Interviewer: Which surface of the target, Ribonuclease VapC from Nitrospirales, does this nanobody cover? Here are both sequences, each numbered sequentially along its chain.
Target: MNRPFLIDSDVLIDYLKGFDLACDLMETHIDRIGLSVITIAEIRAGIKGREEEQAFEQFLSAIPHYDVTRTIAEMGGDWVRQFGRSHGVEIPDALIAATAATHNLELKTLNTKHYPMIKDLAQAYQKS
Starting design: EVQLVESGGGLVQAGGSLRLSCVASGITVRRSILAWYRQPPGNERDWVATIFPLIKAYADSVKGRFTVSRDNAKNTLYLQMNSLEPEDTATYYCWDKRRDIWGQGTLVTVSS

Designer: Mostly two helical stretches, Y15 to E27 and R50 to A62, with nearby loop residues such as G18 and I30. The surface mixes a greasy patch (Y15, L16, A55, F59) with acids (D20, D24, E27, E51). In the starting design, the binder's R30 and R31 pair with the target's E27, R31 also reaches D24, K97 meets E51 and R98 meets D20. The binder's F52, L54 and I55 cover the greasy patch. The structures and the effects on binding are all computed by a prediction model: plausible estimates, not measurements.

Interviewer: Start with R31S in the binder's CDR1. What does it do?

Designer: The R31S mutant is predicted to bind worse than the starting design, which remains the current lead. R31 forms salt bridges with the target's D24 and E27; S31 only comes near C23. Losing a positive charge that faces two acids probably costs binding. The binder's K63 also loses its hydrogen bond to the target's Q54.

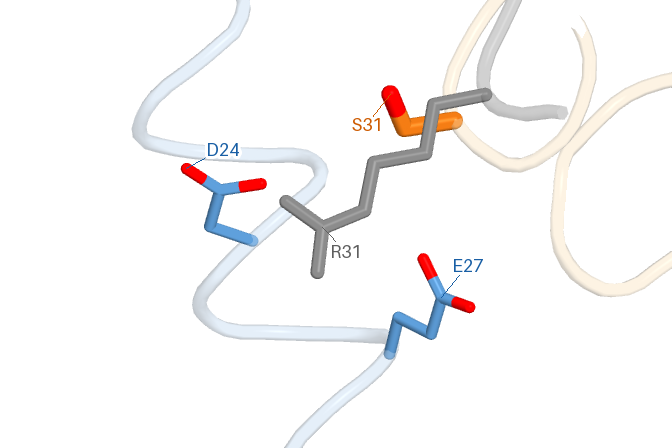
R31S in close-up, with the old side chain in gray, the new one in orange and the target's D24 and E27 in blue. In every panel, a dashed line is a polar contact in that particular model; a bond that most other predictions lack is treated as absent in the text.

Interviewer: Now the starting design with R31S/S32K/R98G, two substitutions in CDR1 and one in CDR3?

Designer: Computed binding goes up by a large margin, and this triple mutant becomes the current lead. S31 now hydrogen-bonds to the target's D24 and packs against E27. K32 lies against D20, where S32 had no steady contact. G98 gives up R98's salt bridge with D20, but the binder's R99 forms one instead. The acid at D20 therefore still has positive partners, which may help. R31S alone is unfavorable here, but the trial doesn't divide the gain between S32K and R98G.

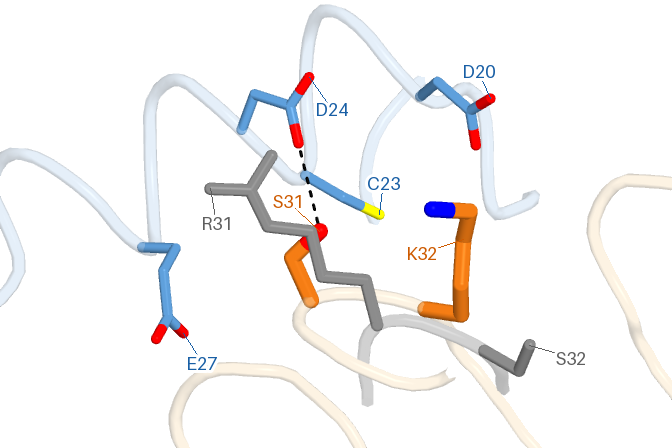
R31S and S32K in close-up, with the target's D20, C23, D24 and E27.

Interviewer: On that lead, what about S31H/I55L?

Designer: This mutant is far inferior by the score, so the lead stays. The model finds no placement it trusts, which leaves no new contacts to read. What is at stake is S31's hold on the target's D24 and E27, and I55's packing on A55, Q58 and F59. The two substitutions can't be separated.

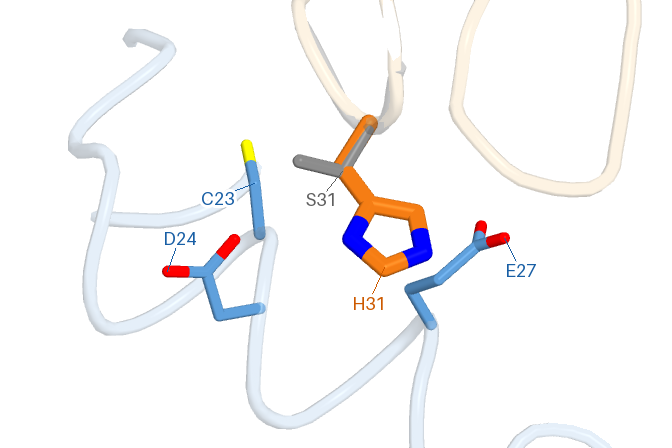
S31H laid onto the earlier design's pose, with the target's C23, D24 and E27.

Interviewer: And S31R/F52Q, which puts arginine back at 31 and changes CDR2?

Designer: Predicted binding is essentially unchanged, and the current lead is kept. R31 regains a salt bridge with the target's E27 and adds a hydrogen bond to T28. Q52 hydrogen-bonds to Y15 but loses F52's packing on L16 and A55. Elsewhere, the binder's A57 and K63 let go of Q54. Gains and losses may roughly cancel, though the pair hides what each substitution does.

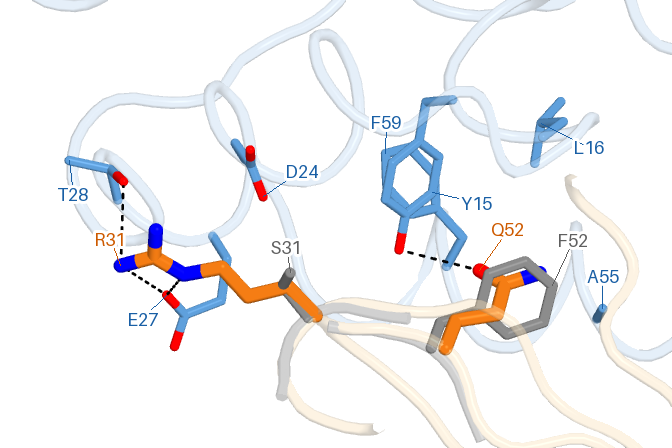
S31R and F52Q in close-up, with the target's Y15, L16, D24, E27, T28, A55 and F59.

Interviewer: Take position 52 by itself: F52S?

Designer: The F52S mutant is predicted to bind more tightly, and it becomes the current lead. F52 packs on the target's Y15, L16 and A55; S52 swaps that for a hydrogen bond to Y15. The binder's I33 now packs on Y15 too. A smaller side chain at 52 possibly leaves room for that.

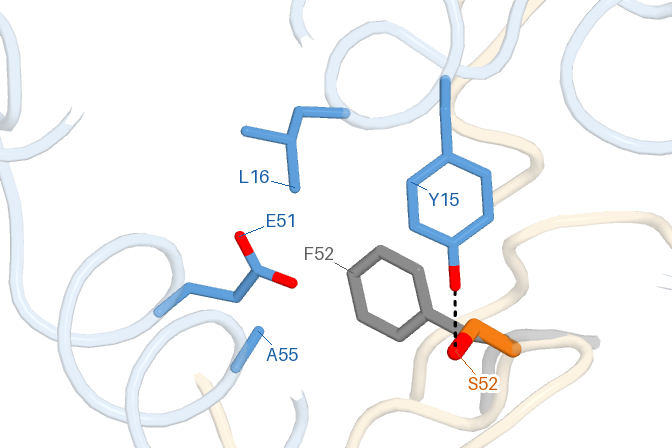
F52S in close-up, with the target's Y15, L16, E51 and A55.

Interviewer: With serine there now, what about S52K?

Designer: Computed binding drops sharply, and the lead stands. S52's hydrogen bond to the target's Y15 is the contact at risk, and the model offers no reliable pose for K52. A long, charged side chain may simply suit this spot beside Y15, L16 and A55 poorly.

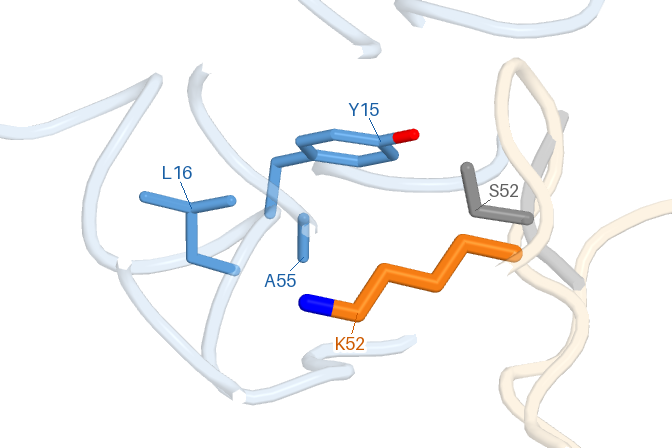
S52K in close-up, with the target's Y15, L16 and A55.

Interviewer: Next, T50P/I55S/R99G, spread over CDR2 and CDR3?

Designer: The triple mutant is predicted to bind much more weakly, so nothing is carried forward. In the lead, T50 hydrogen-bonds to the target's E51, I55 packs on A55 and Q58, and R99 forms a salt bridge with D20. The replacements have no dependable placement. Proline, serine and glycine can't supply R99's charge or I55's greasy bulk, but the trial doesn't show which loss matters most.

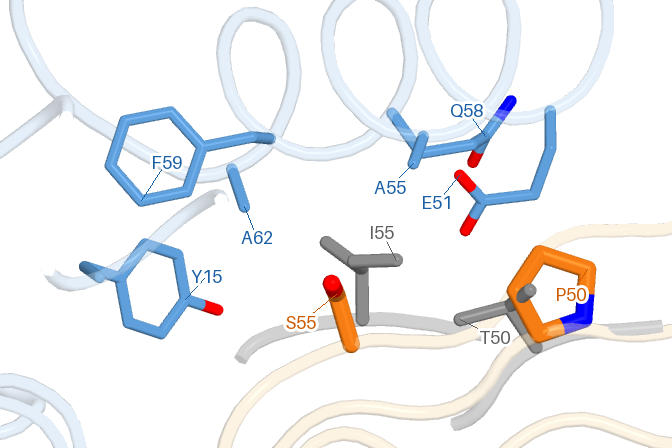
T50P and I55S laid onto the earlier design's pose, with the target's Y15, E51, A55, Q58, F59 and A62.

Interviewer: What about I33T/A57T/K97Q?

Designer: It is far inferior by the score, and the lead is unchanged. I33 packs on the target's Y15, L16, G18 and C23, and A57 packs on Q54. K97 pairs with E51, and its side chain hydrogen-bonds to the backbone of L16. Q97 has no charge to offer E51, a plausible part of the loss. Again there is no trusted pose, and three substitutions share the blame.

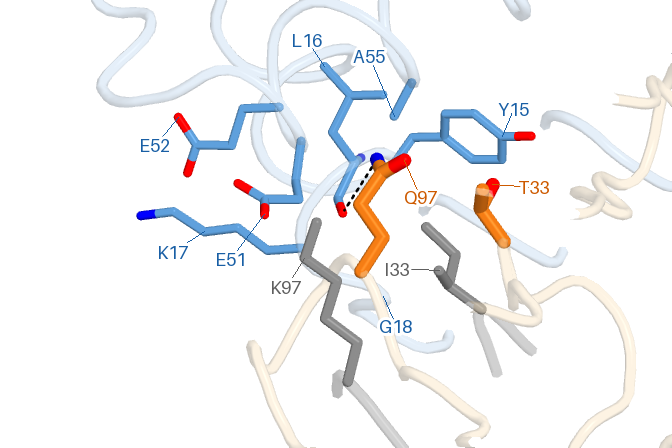
I33T and K97Q in close-up, with the target's Y15, L16, K17, G18, E51, E52 and A55.

Interviewer: Then a single substitution in CDR3, G98T?

Designer: Predicted binding gets much worse, and the lead holds. G98 makes only slight contact with the target's K17 and G18, so little is visibly lost. T98 can't be placed with confidence. Perhaps there is little room for a side chain here.

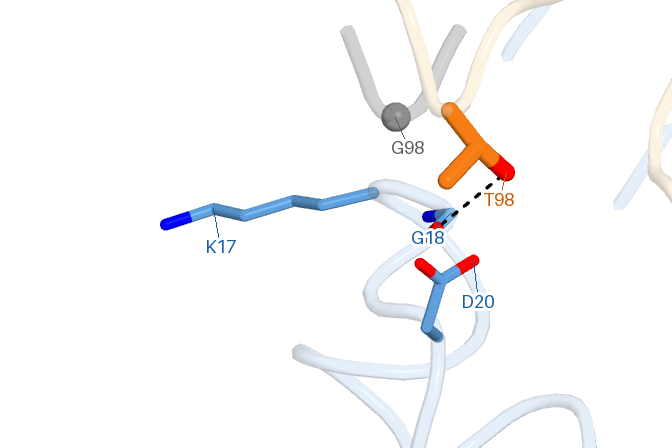
G98T in close-up, with the target's K17, G18 and D20.

Interviewer: And I33V/G98R?

Designer: This mutant is also predicted to bind far more weakly than the current lead, which stays. V33 keeps G18 but loses I33's packing on the target's Y15, L16 and C23. R98 gains packing on G18 and F19, and S52 now packs on Y15. Those additions evidently don't make up the deficit in the prediction; the smaller side chain at 33 may contribute, but the pair can't settle it.

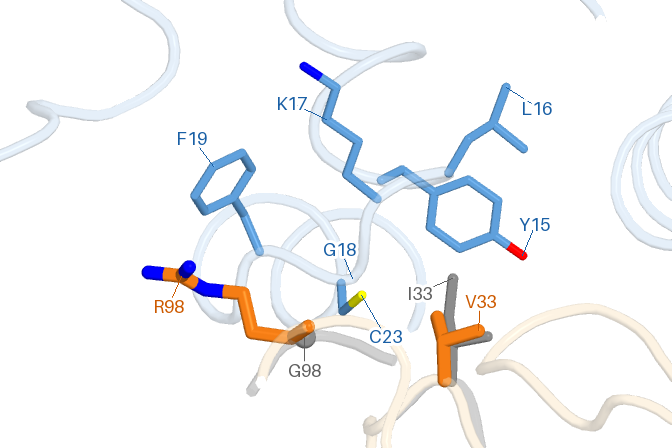
I33V and G98R in close-up, with the target's Y15, L16, K17, G18, F19 and C23.

Interviewer: Back to CDR1 with K32G. How does it fare?

Designer: Computed binding falls steeply, so K32 is retained. K32 packs on the target's D20; G32 has only faint contact with C23. Removing a positive side chain beside an acid is a likely cause. S31 also loses its packing on E27, and I33 its packing on Y15.

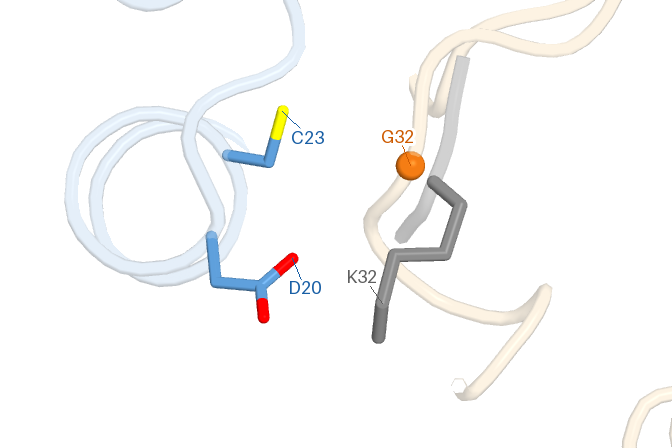
K32G in close-up, with the target's D20 and C23.

Interviewer: What happens with K97I/R99L in CDR3?

Designer: The double mutant is predicted to bind much worse, leaving the lead in place. K97 forms a salt bridge with the target's E51, and R99 forms one with D20. Greasy side chains can't replace either charge, which probably hurts. The model has no firm pose for the pair, and their effects remain joined.

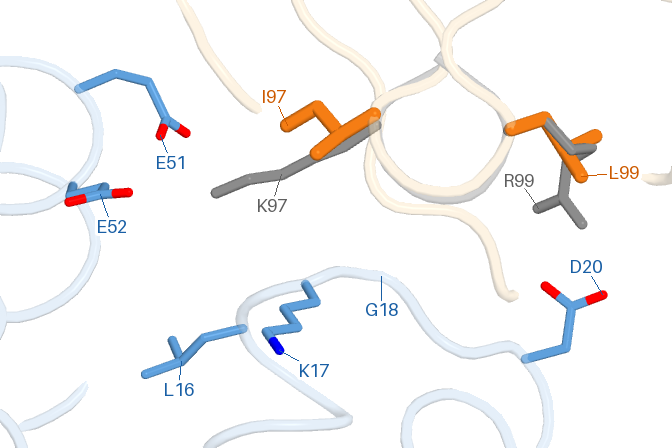
K97I and R99L laid onto the earlier design's pose, with the target's L16, K17, G18, D20, E51 and E52.

Interviewer: And S31N, another polar residue?

Designer: S31N is far inferior by the score, and S31 stays. N31 keeps the hydrogen bond to the target's D24 and the packing on E27, losing only C23. Farther away, T50 loses E51, I55 loses A55 and A57 loses Q54, while Y58 and D60 gain hydrogen bonds. The local contacts don't explain so large a drop.

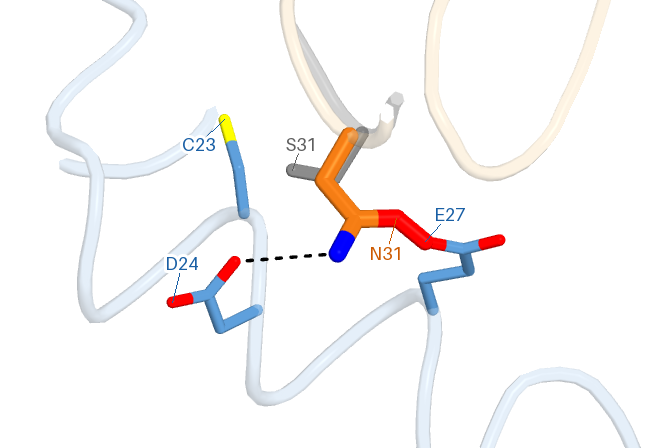
S31N in close-up, with the target's C23, D24 and E27.

Interviewer: How about S52T, which adds a little bulk in CDR2?

Designer: It is predicted to bind more weakly, so S52 is kept. T52 preserves the hydrogen bond to the target's Y15 and even packs on it. The contacts therefore give no clear reason for the loss, though the extra size may be unwelcome.

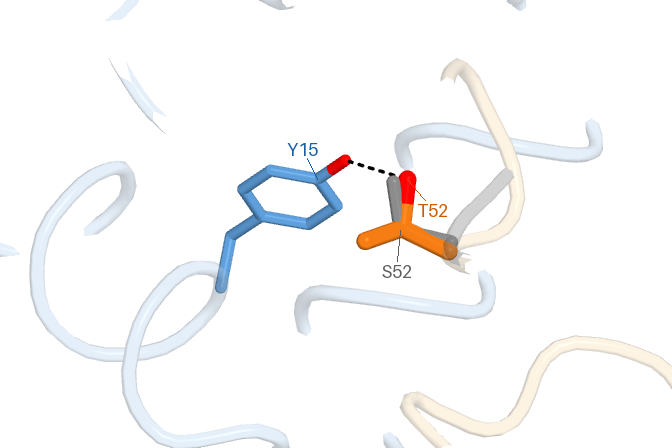
S52T in close-up, with the target's Y15.

Interviewer: Can G98R be judged without a partner?

Designer: Yes, and computed binding goes down heavily; the lead remains. R98 packs on the target's G18 and F19, more than G98 manages. Yet I33 loses Y15 and A57 loses Q54. A large side chain at 98 may disturb neighboring contacts more than it helps.

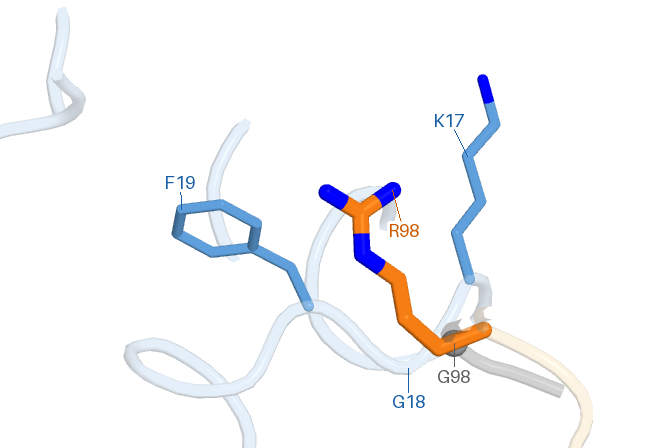
G98R in close-up, with the target's K17, G18 and F19.

Interviewer: Now I33A/S52A, trimming two positions at once?

Designer: This mutant is predicted to bind better, and it becomes the current lead. A33 retains only light contact with the target's G18 and C23, and A52 gives up the hydrogen bond to Y15. In exchange, P53's backbone hydrogen-bonds to Y15, L54 packs on A62 and I55 packs on Y15. Smaller side chains may let CDR2 settle more closely, but neither substitution can claim the gain alone.

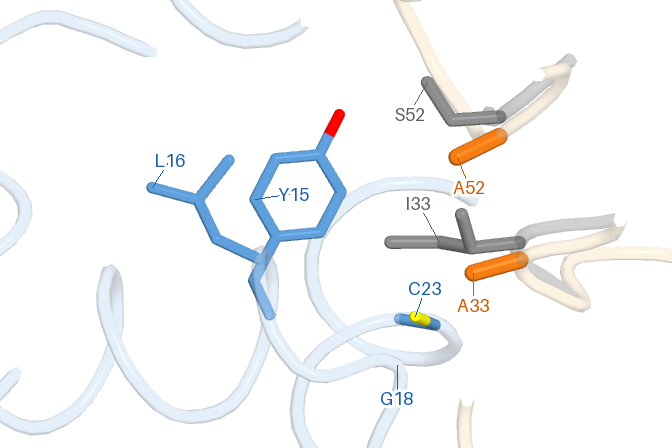
I33A and S52A in close-up, with the target's Y15, L16, G18 and C23.

Interviewer: On this lead, what about Y58N/G98S?

Designer: Predicted binding is weaker, and the lead is unchanged. N58 grazes the target's Q54 just as Y58 does. S98 gains a side-chain hydrogen bond to the backbone of G18 and packs there. The added contacts don't explain the decline, and the two substitutions aren't separated.

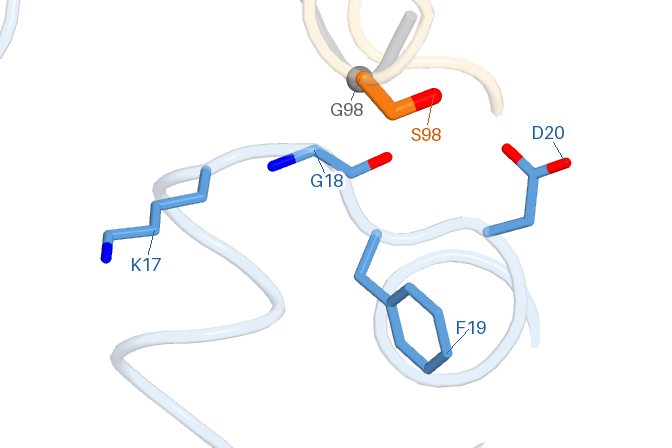
G98S in close-up, with the target's K17, G18, F19 and D20.

Interviewer: And T50F/I55Y, two aromatic residues in CDR2?

Designer: The mutant is predicted to bind far worse, so neither substitution is adopted. T50 hydrogen-bonds to the target's E51, and I55 packs on Y15, A55 and F59. F50 can't form that side-chain hydrogen bond, and both newcomers are bulkier, a possible problem. No confident arrangement emerges to show more.

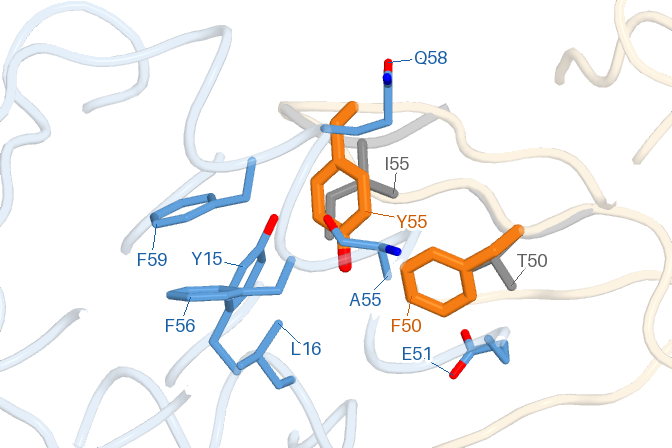
T50F and I55Y laid onto the earlier design's pose, with the target's Y15, L16, E51, A55, F56, Q58 and F59.

Interviewer: Which design is the overall best, then?

Designer: The I33A/S52A mutant. Relative to the start it carries R31S/S32K/I33A/F52A/R98G, and it is predicted to bind far better.
Best design: EVQLVESGGGLVQAGGSLRLSCVASGITVRSKALAWYRQPPGNERDWVATIAPLIKAYADSVKGRFTVSRDNAKNTLYLQMNSLEPEDTATYYCWDKGRDIWGQGTLVTVSS

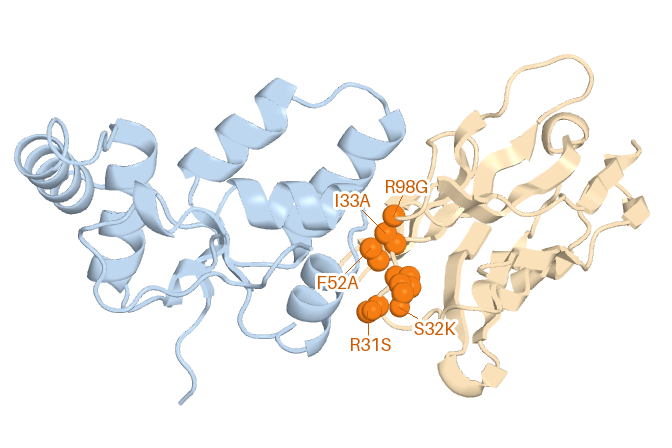
The whole complex, with the target in pale blue, the binder in pale orange and the side chains that differ from the start as orange spheres.

Interviewer: What does this target want from a binder?

Designer: The predictions favor positive side chains facing its acids. K32 beside D20 has the clearest support, since K32G alone is costly. R30 toward E27, K97 toward E51 and R99 toward D20 fit the same pattern, but R30 is never varied, and K97 and R99 change only in combinations.

At 31, context matters: serine works in the lead, asparagine does not, and arginine comes out level only alongside F52Q. Position 98 favors glycine: threonine and arginine each fail alone, and serine loses ground alongside Y58N.

At 52, small is favored. Serine beats phenylalanine, threonine and lysine do worse than serine, and alanine succeeds together with I33A. That pairing also leaves open whether alanine at 33 helps by itself.

Around Y15, A55 and F59, keep greasy contacts from P53, L54 and I55, and keep T50 near E51. The evidence for I55 and T50 comes only from combined substitutions. Above all, avoid stripping charge that faces the acids, adding bulk at 98 or 52, or assuming that more contacts mean better predicted binding.